Designing an antibody Fv against a PqqD family chaperone

One glutamate stands out at this site: it sits on a helix and meets loops from both antibody chains. It belongs to our target, the HPr-rel-A system PqqD family peptide chaperone from a Planctomycetota bacterium. All structures and binding effects described here come from prediction rather than measurement.

Target: MQSLKKRSDLLVEEIEDEVVIYDPRTHRVHHLNPMASIIWELFDVSVSPQEIVKEIVEALKTDSSTVEKDVQETLKHLQERGLLE

Starting Fv: VH: EVQLVESGGGLVQPGGSLRLSCAASGFIIGGPWVHWVRQAPGKGLEWIGEISIIFRVINVHEKFKDRFTISVDKAKNSAYLQMNSLRAEDTAVYYCTRSGLGPGKPGNFDVWGQGTLVTVSS VL: DIQLTQSPSSLSASVGDRVTITCRASESVYFDDTNFLQWYQQKPGKAPKLLIYAADKLQSGVPSRFSGSGSGTDFTLTISSLQPEDFATYYCQQYNIGSTFGQGTKLEIK

Modelled complex:
């Protein structure tokens, strides 16, 4: 099973409760919306997308199927931007 | 070793203000939920509120909402309880505590500080 | 707020006894396959110690003589064979709608 892990060479900052990532390889800045920011930070404390979904559902008391969709879309977008190893 | 240490308690006059600190060690405070809980002498436990940096949430119980605020300083790995307009009934030991990490663990207060005493008296 | 009522409020028991303490919630504490109901032990002058989380899960480092059961609104903490160090006050706590604690159950040596 391939682990999805944050790249360690990124410069990460929080501006107005959103995550902002500078990629030194491409010189691009990535702004994560509120949900993507939550998911990004949960990578530090979770080991799988399924755990991320459950943690968001339990913390925010919200619909599981909606969160599953948001997590999968966010993971896809992070991978497409080259922010995961 | 995972630890929480409260500080900033003491004697304060009615109507005064006090800021309590909660220093974390052995873990990054921005990960788990941080909660404040108090206990008046000889009484039970009373939840004050919570903060999560990850989820961008601050909830303070309606009883305290107008007078107490909760914050985190990630650089100092610390949480704070700002208490304003203090009254005699706010006399209590104040604890910070955290929720455990992982599925099924929200609201399970697995690490507690030793508590700091706040006395509101003339 | 979800109110939690513990029973009994106090109790005397001997070493070796089986002890049960109940916690009743005014509303369900169940959400998304989890009962958000915890049990704590508190000794005089000390912070509370987590014993049981999610109604029936034993916290790491807690002796197996402690167990929890129940679902929805009715919960029980059981100590299967009371030890001298178990004389304390016990609290239930919920985290489904904010957090609240029960009023406590004081367990004293007979």

Numbering is sequential along each chain. Antibody residues carry VH or VL; all others belong to the target. That glutamate is Glu58, and the site is mostly helical, mixing acidic and hydrophobic side chains. Each step modifies the parent, the best design so far.

We begin with VH Phe55Tyr in CDR-H2, where phenylalanine rests against Ile38, Leu42, Glu55, Ile56, Ala59 and Leu60. What this mutation produces is much tighter predicted binding, and it enters the parent. Tyrosine keeps these contacts except Leu42 and hydrogen-bonds to Glu55, which VH Leu101 now also touches. The hydroxyl probably satisfies a polar neighbor while the ring fills the hydrophobic patch.

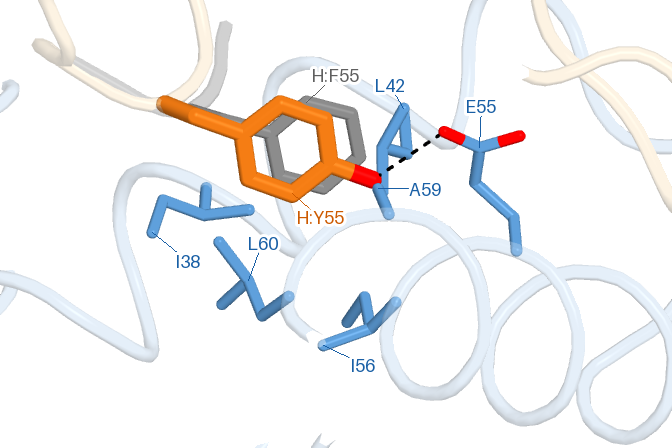
VH Phe55Tyr among Ile38, Leu42, Glu55, Ile56, Ala59 and Leu60, with the old side chain gray, the new one orange and target residues blue. Here and below, any dashes link polar atoms that lie close in one sampled model; the text counts only contacts that most of the models share.

Next is VH Gly31Arg, at a CDR-H1 position without steady target contact. The result is a looser predicted binder, so the parent stays. Arginine forms salt bridges with Glu41 and Asp44, but VH Tyr55 and VH Leu101 stop packing against Glu55. The new charge pairs may not repay that loss.

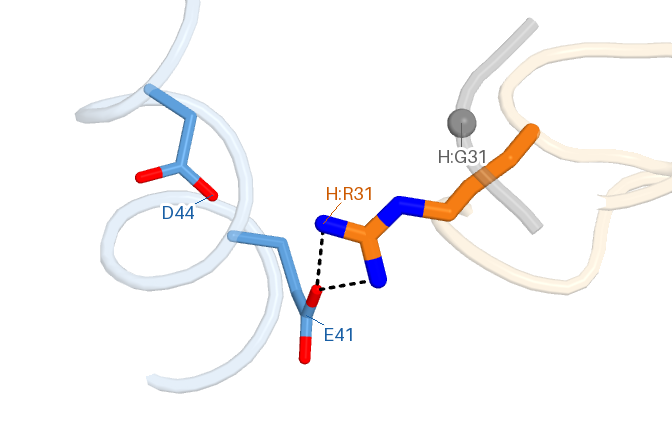
VH Gly31Arg with Glu41 and Asp44.

VH Pro106Ala replaces a CDR-H3 proline lying against Glu58 and Ala59. It renders the Fv neither more nor less potent in predicted binding and is not kept. Alanine still touches Glu58, suggesting that the proline ring is dispensable.

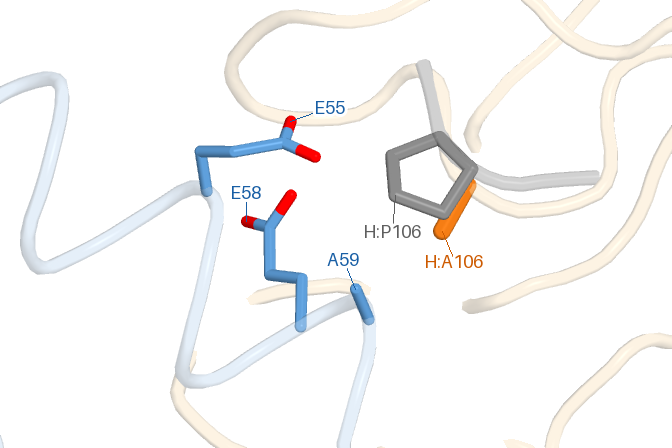
VH Pro106Ala with Glu55, Glu58 and Ala59.

The following step pairs VL Phe31Gln with VL Asn96Gln. The CDR-L1 phenylalanine packs against Val57 and Lys61, while the CDR-L3 asparagine only grazes Lys61. Relative to the parent, the pair seems to strongly disfavor the modelled complex and is dropped. No reliable pose emerges. Losing aromatic packing is a plausible cause, but neither mutation is isolated.

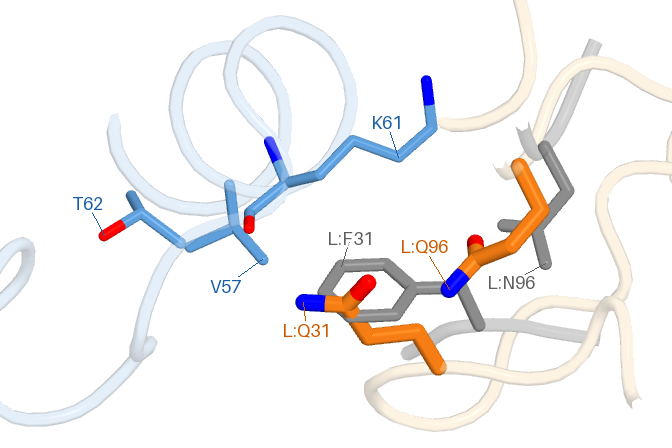
VL Phe31Gln and VL Asn96Gln with Val57, Lys61 and Thr62.

Now take VH Lys105Val with VL Asp32Met. The lysine hardly reaches Glu58; the aspartate makes a salt bridge and a backbone hydrogen bond with Lys54, touches Val57 and sits near the like-charged Glu58. Together they produce far weaker predicted binding and are discarded. Two charges vanish at once, and without a trustworthy pose we cannot apportion the effect.

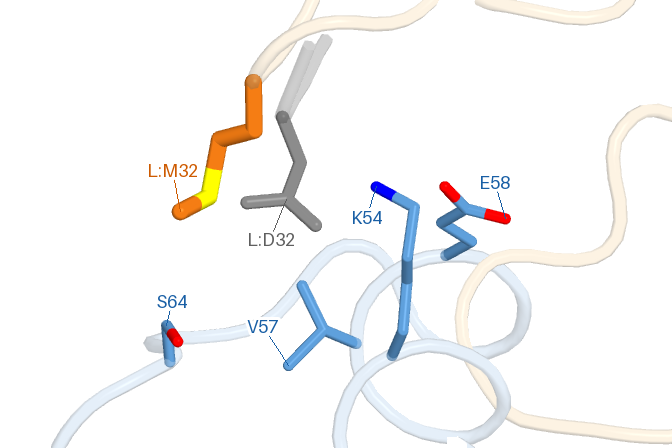
VL Asp32Met, laid onto the parent's pose, with Lys54, Val57, Glu58 and Ser64.

VH Gly104Ile and VL Asn96Val replace a CDR-H3 glycine whose backbone hydrogen-bonds to Glu58 and the asparagine beside Lys61. The resulting Fv is predicted to bind much more loosely and is set aside. Its placement is uncertain. A branched side chain may obstruct a turn that glycine allows, although the VL mutation could contribute.

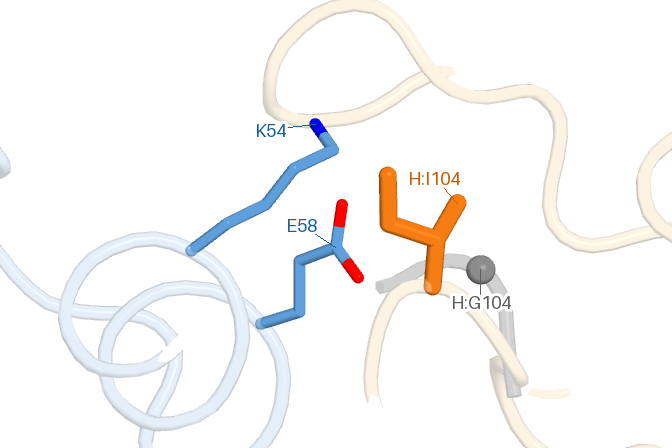
VH Gly104Ile with Lys54 and Glu58.

VH Gly102Arg comes with VL Asp32Tyr, changing a glycine that bonds to Glu55 through its backbone and the aspartate paired with Lys54. They render the Fv less potent in predicted binding, and the parent stands. Arginine merely brushes Val45 and Glu55, while tyrosine lies against Lys54, Val57, Glu58 and Ser64. The backbone bonds from VH positions 102 and 104 both disappear, suggesting that the added bulk unseats CDR-H3.

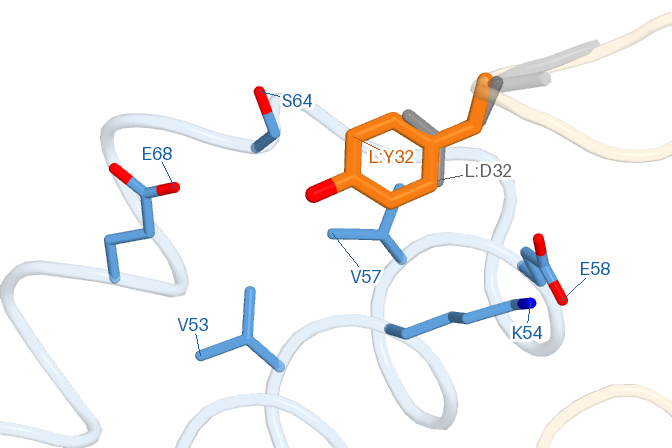
VL Asp32Tyr with Lys54, Val57, Glu58 and Ser64.

Consider VH Pro32Ala with VH Tyr55Leu. The CDR-H1 proline has no steady contact, whereas the tyrosine covers the hydrophobic patch and bonds to Glu55. Relative to the parent, they seem to disfavor the predicted complex and are not retained. Alanine also stays clear of the target, and leucine reaches only Ala59. Losing the ring and hydroxyl is the likelier explanation.

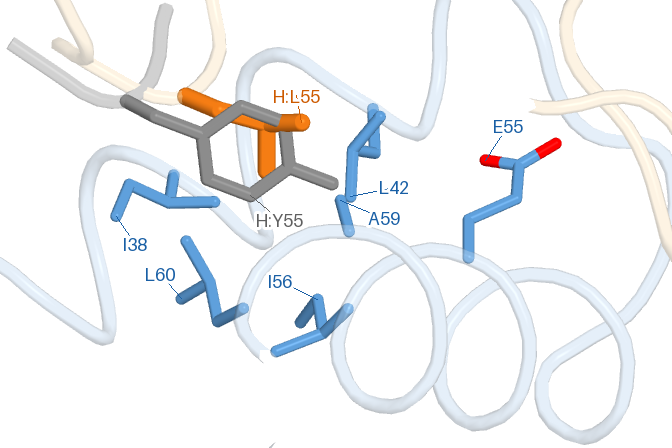
VH Tyr55Leu with Ile38, Leu42, Glu55, Ile56, Ala59 and Leu60.

The next step combines VH Pro103Tyr, VH Lys105Gly and VL Asp32Ile. The proline packs against Glu51 and Lys54, the lysine skims Glu58, and the aspartate pairs with Lys54. What they produce is far weaker predicted binding, so none is kept. No dependable pose is found; exchanging a rigid proline and adding a flexible glycine could reshape CDR-H3.

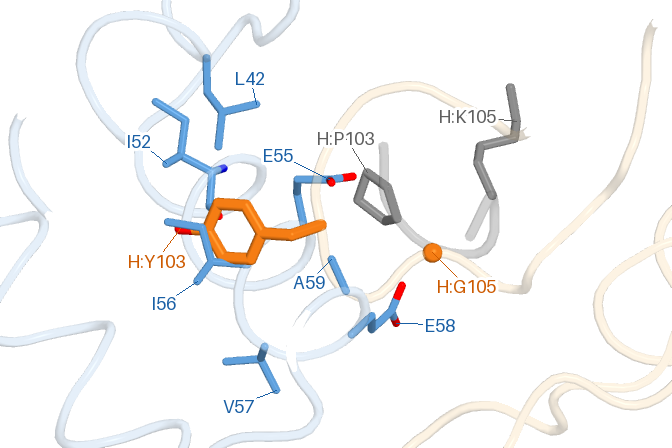
VH Pro103Tyr and VH Lys105Gly, laid onto the parent's pose, with Glu55, Ile56, Val57 and Glu58.

VL Phe36Lys replaces a CDR-L1 ring resting on Glu58 and Lys61. This Fv is a looser predicted binder than the parent, which remains. Lysine makes a salt bridge with Glu58, but that glutamate loses VH Pro106 packing and a hydrogen bond from VL Thr34. An aromatic face apparently suits this spot better than a complementary charge.

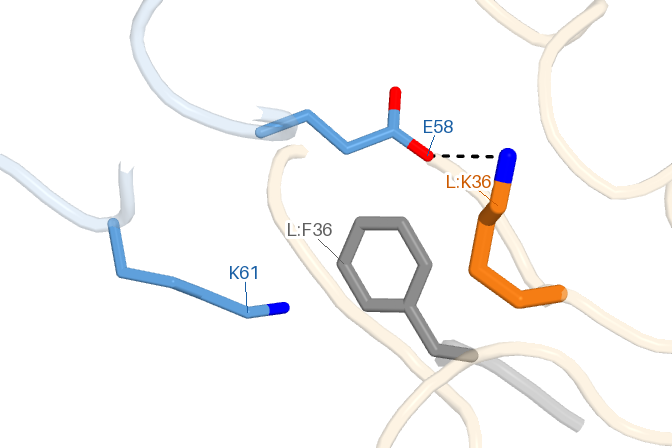
VL Phe36Lys with Glu58 and Lys61.

VH Pro103Ala, VH Pro106Asn and VL Phe36Tyr together alter residues that pack along the target from Glu51 to Lys61. They render the Fv much less potent in predicted binding and are dropped. The pose is unresolved. Removing two prolines may loosen CDR-H3, though the added VL hydroxyl cannot be excluded.

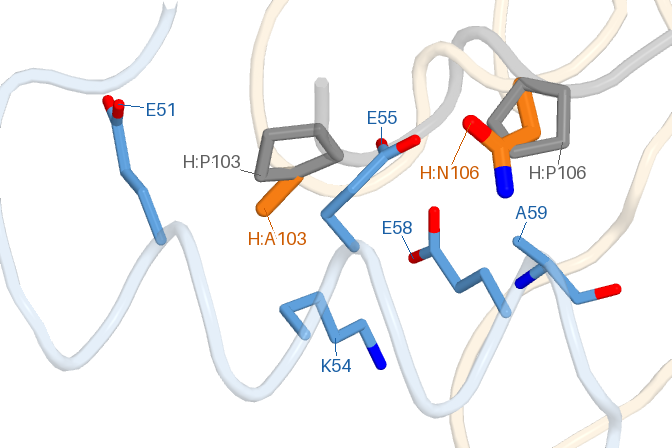
VH Pro103Ala and VH Pro106Asn with Glu51, Lys54, Glu55, Glu58 and Ala59.

VL Asp32Glu lengthens the acid that pairs with Lys54 and sits near Glu58. It seems to leave predicted complex formation essentially unaffected, and the parent keeps aspartate. Glutamate retains only the Val57 contact. The Lys54 salt bridge therefore looks expendable, perhaps because repulsion from Glu58 disappears with it.

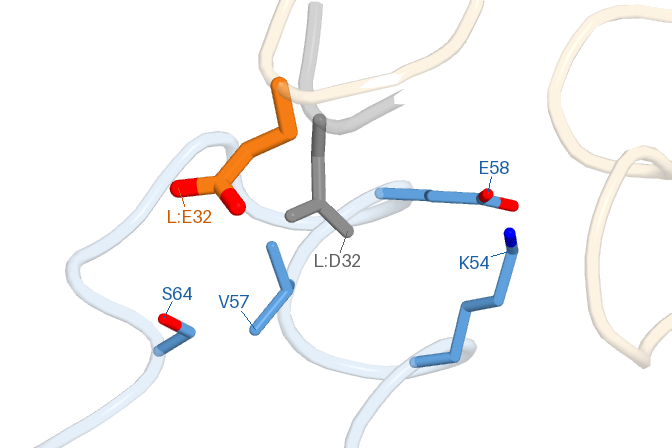
VL Asp32Glu with Lys54, Val57, Glu58 and Ser64.

Now VH Arg56Lys accompanies VL Phe31Val. The CDR-H2 arginine forms salt bridges with Glu14 and Glu41 and hydrogen-bonds to the Asp17 backbone; the phenylalanine covers Val57 and Lys61. They produce far weaker predicted binding and are discarded. No convincing pose results. Lysine lacks arginine's spread of hydrogen-bond donors and valine offers less surface than phenylalanine, so either could be responsible.

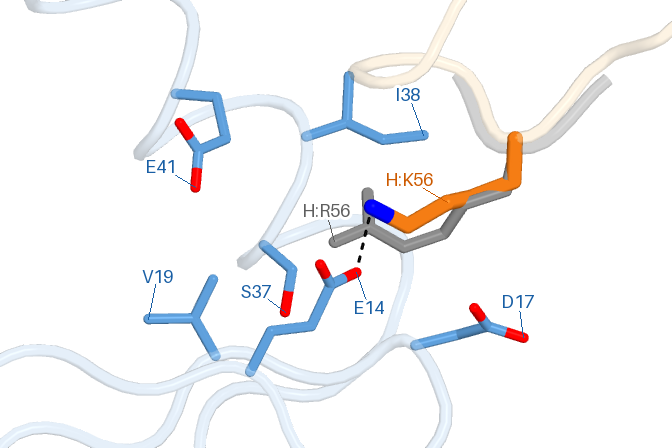
VH Arg56Lys with Glu14, Asp17, Ile38 and Glu41.

VH Gly31Arg and VH Pro32Ala return, joined by VH Leu101Tyr. The CDR-H1 pair has no steady contacts, while the CDR-H3 leucine touches Val45 and Glu55. The resulting Fv is a tighter predicted binder and becomes the parent. Arginine packs against Asp44 and Val45, with a salt bridge to Asp44; tyrosine touches Val45, and alanine makes no steady contact. VL Phe31 and VL Asp32 also gain packing on Glu58. Since the arginine was unfavorable alone, its neighbors may help seat it, but the gain belongs to the combination.

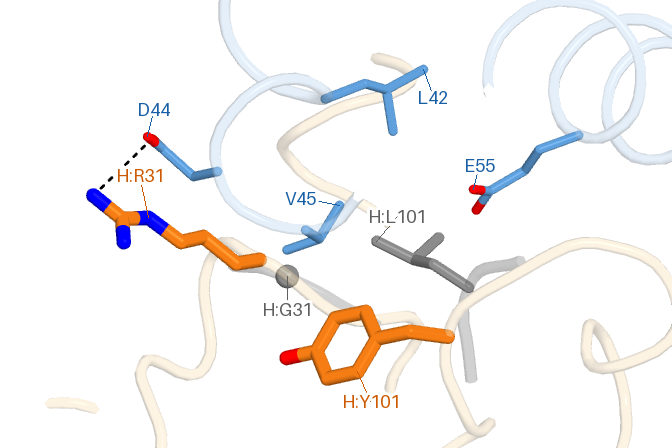
VH Leu101Tyr and VH Gly31Arg with Leu42, Asp44, Val45 and Glu55.

VH Ile53Leu and VH Gly100Ala change a CDR-H2 residue that scarcely meets Glu41 and a CDR-H3 residue without steady contact. They render the Fv more potent in predicted binding, and both are kept. Neither gains a contact, so the interface does not explain the improvement; an effect on loop shape is possible.

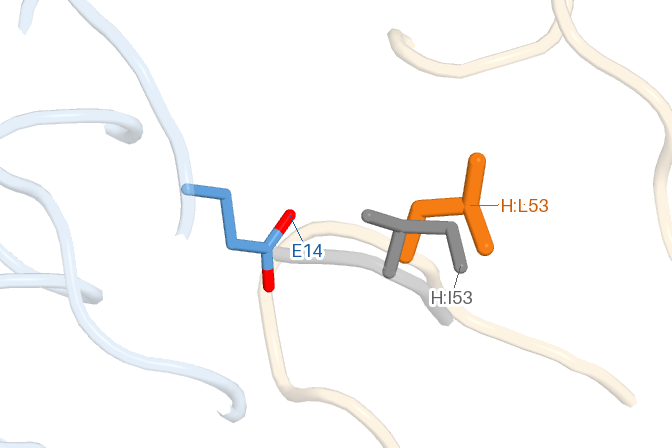
VH Ile53Leu with Glu14.

This is the best design overall, predicted to bind far better than the start and with a confidently modelled interface. It carries Gly31Arg, Pro32Ala, Ile53Leu, Phe55Tyr, Gly100Ala and Leu101Tyr, all in VH.

Final Fv: VH: EVQLVESGGGLVQPGGSLRLSCAASGFIIGRAWVHWVRQAPGKGLEWIGEISLIYRVINVHEKFKDRFTISVDKAKNSAYLQMNSLRAEDTAVYYCTRSAYGPGKPGNFDVWGQGTLVTVSS VL: DIQLTQSPSSLSASVGDRVTITCRASESVYFDDTNFLQWYQQKPGKAPKLLIYAADKLQSGVPSRFSGSGSGTDFTLTISSLQPEDFATYYCQQYNIGSTFGQGTKLEIK

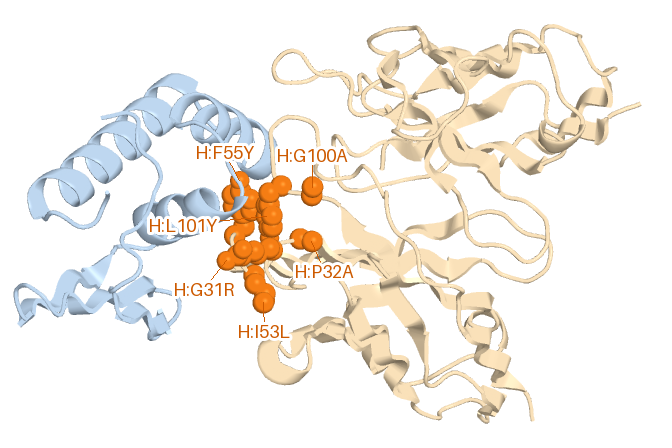
The whole final complex, with the target pale blue, the Fv pale orange and side chains that differ from the start as orange spheres.

What does this target want? The predictions most clearly favor tyrosine at VH 55, covering Ile38, Ala59 and Leu60 while hydrogen-bonding to Glu55. They support keeping VH Arg56 among Glu14, Asp17 and Glu41, and the VH Gly102, Pro103 and Gly104 turn, whose backbone bonds to Glu55 and Glu58, although these positions were changed only in combinations. VH Arg31 at Asp44 is favored in company with VH Ala32 and VH Tyr101, and VH Leu53 and VH Ala100 are favored as a pair.

In VL, the predictions favor phenylalanines at 31 and 36 along Val57, Glu58 and Lys61, with either acid acceptable at 32. They argue against shrinking the aromatic side chains, crowding the CDR-H3 turn, or adding a salt bridge at the expense of existing packing.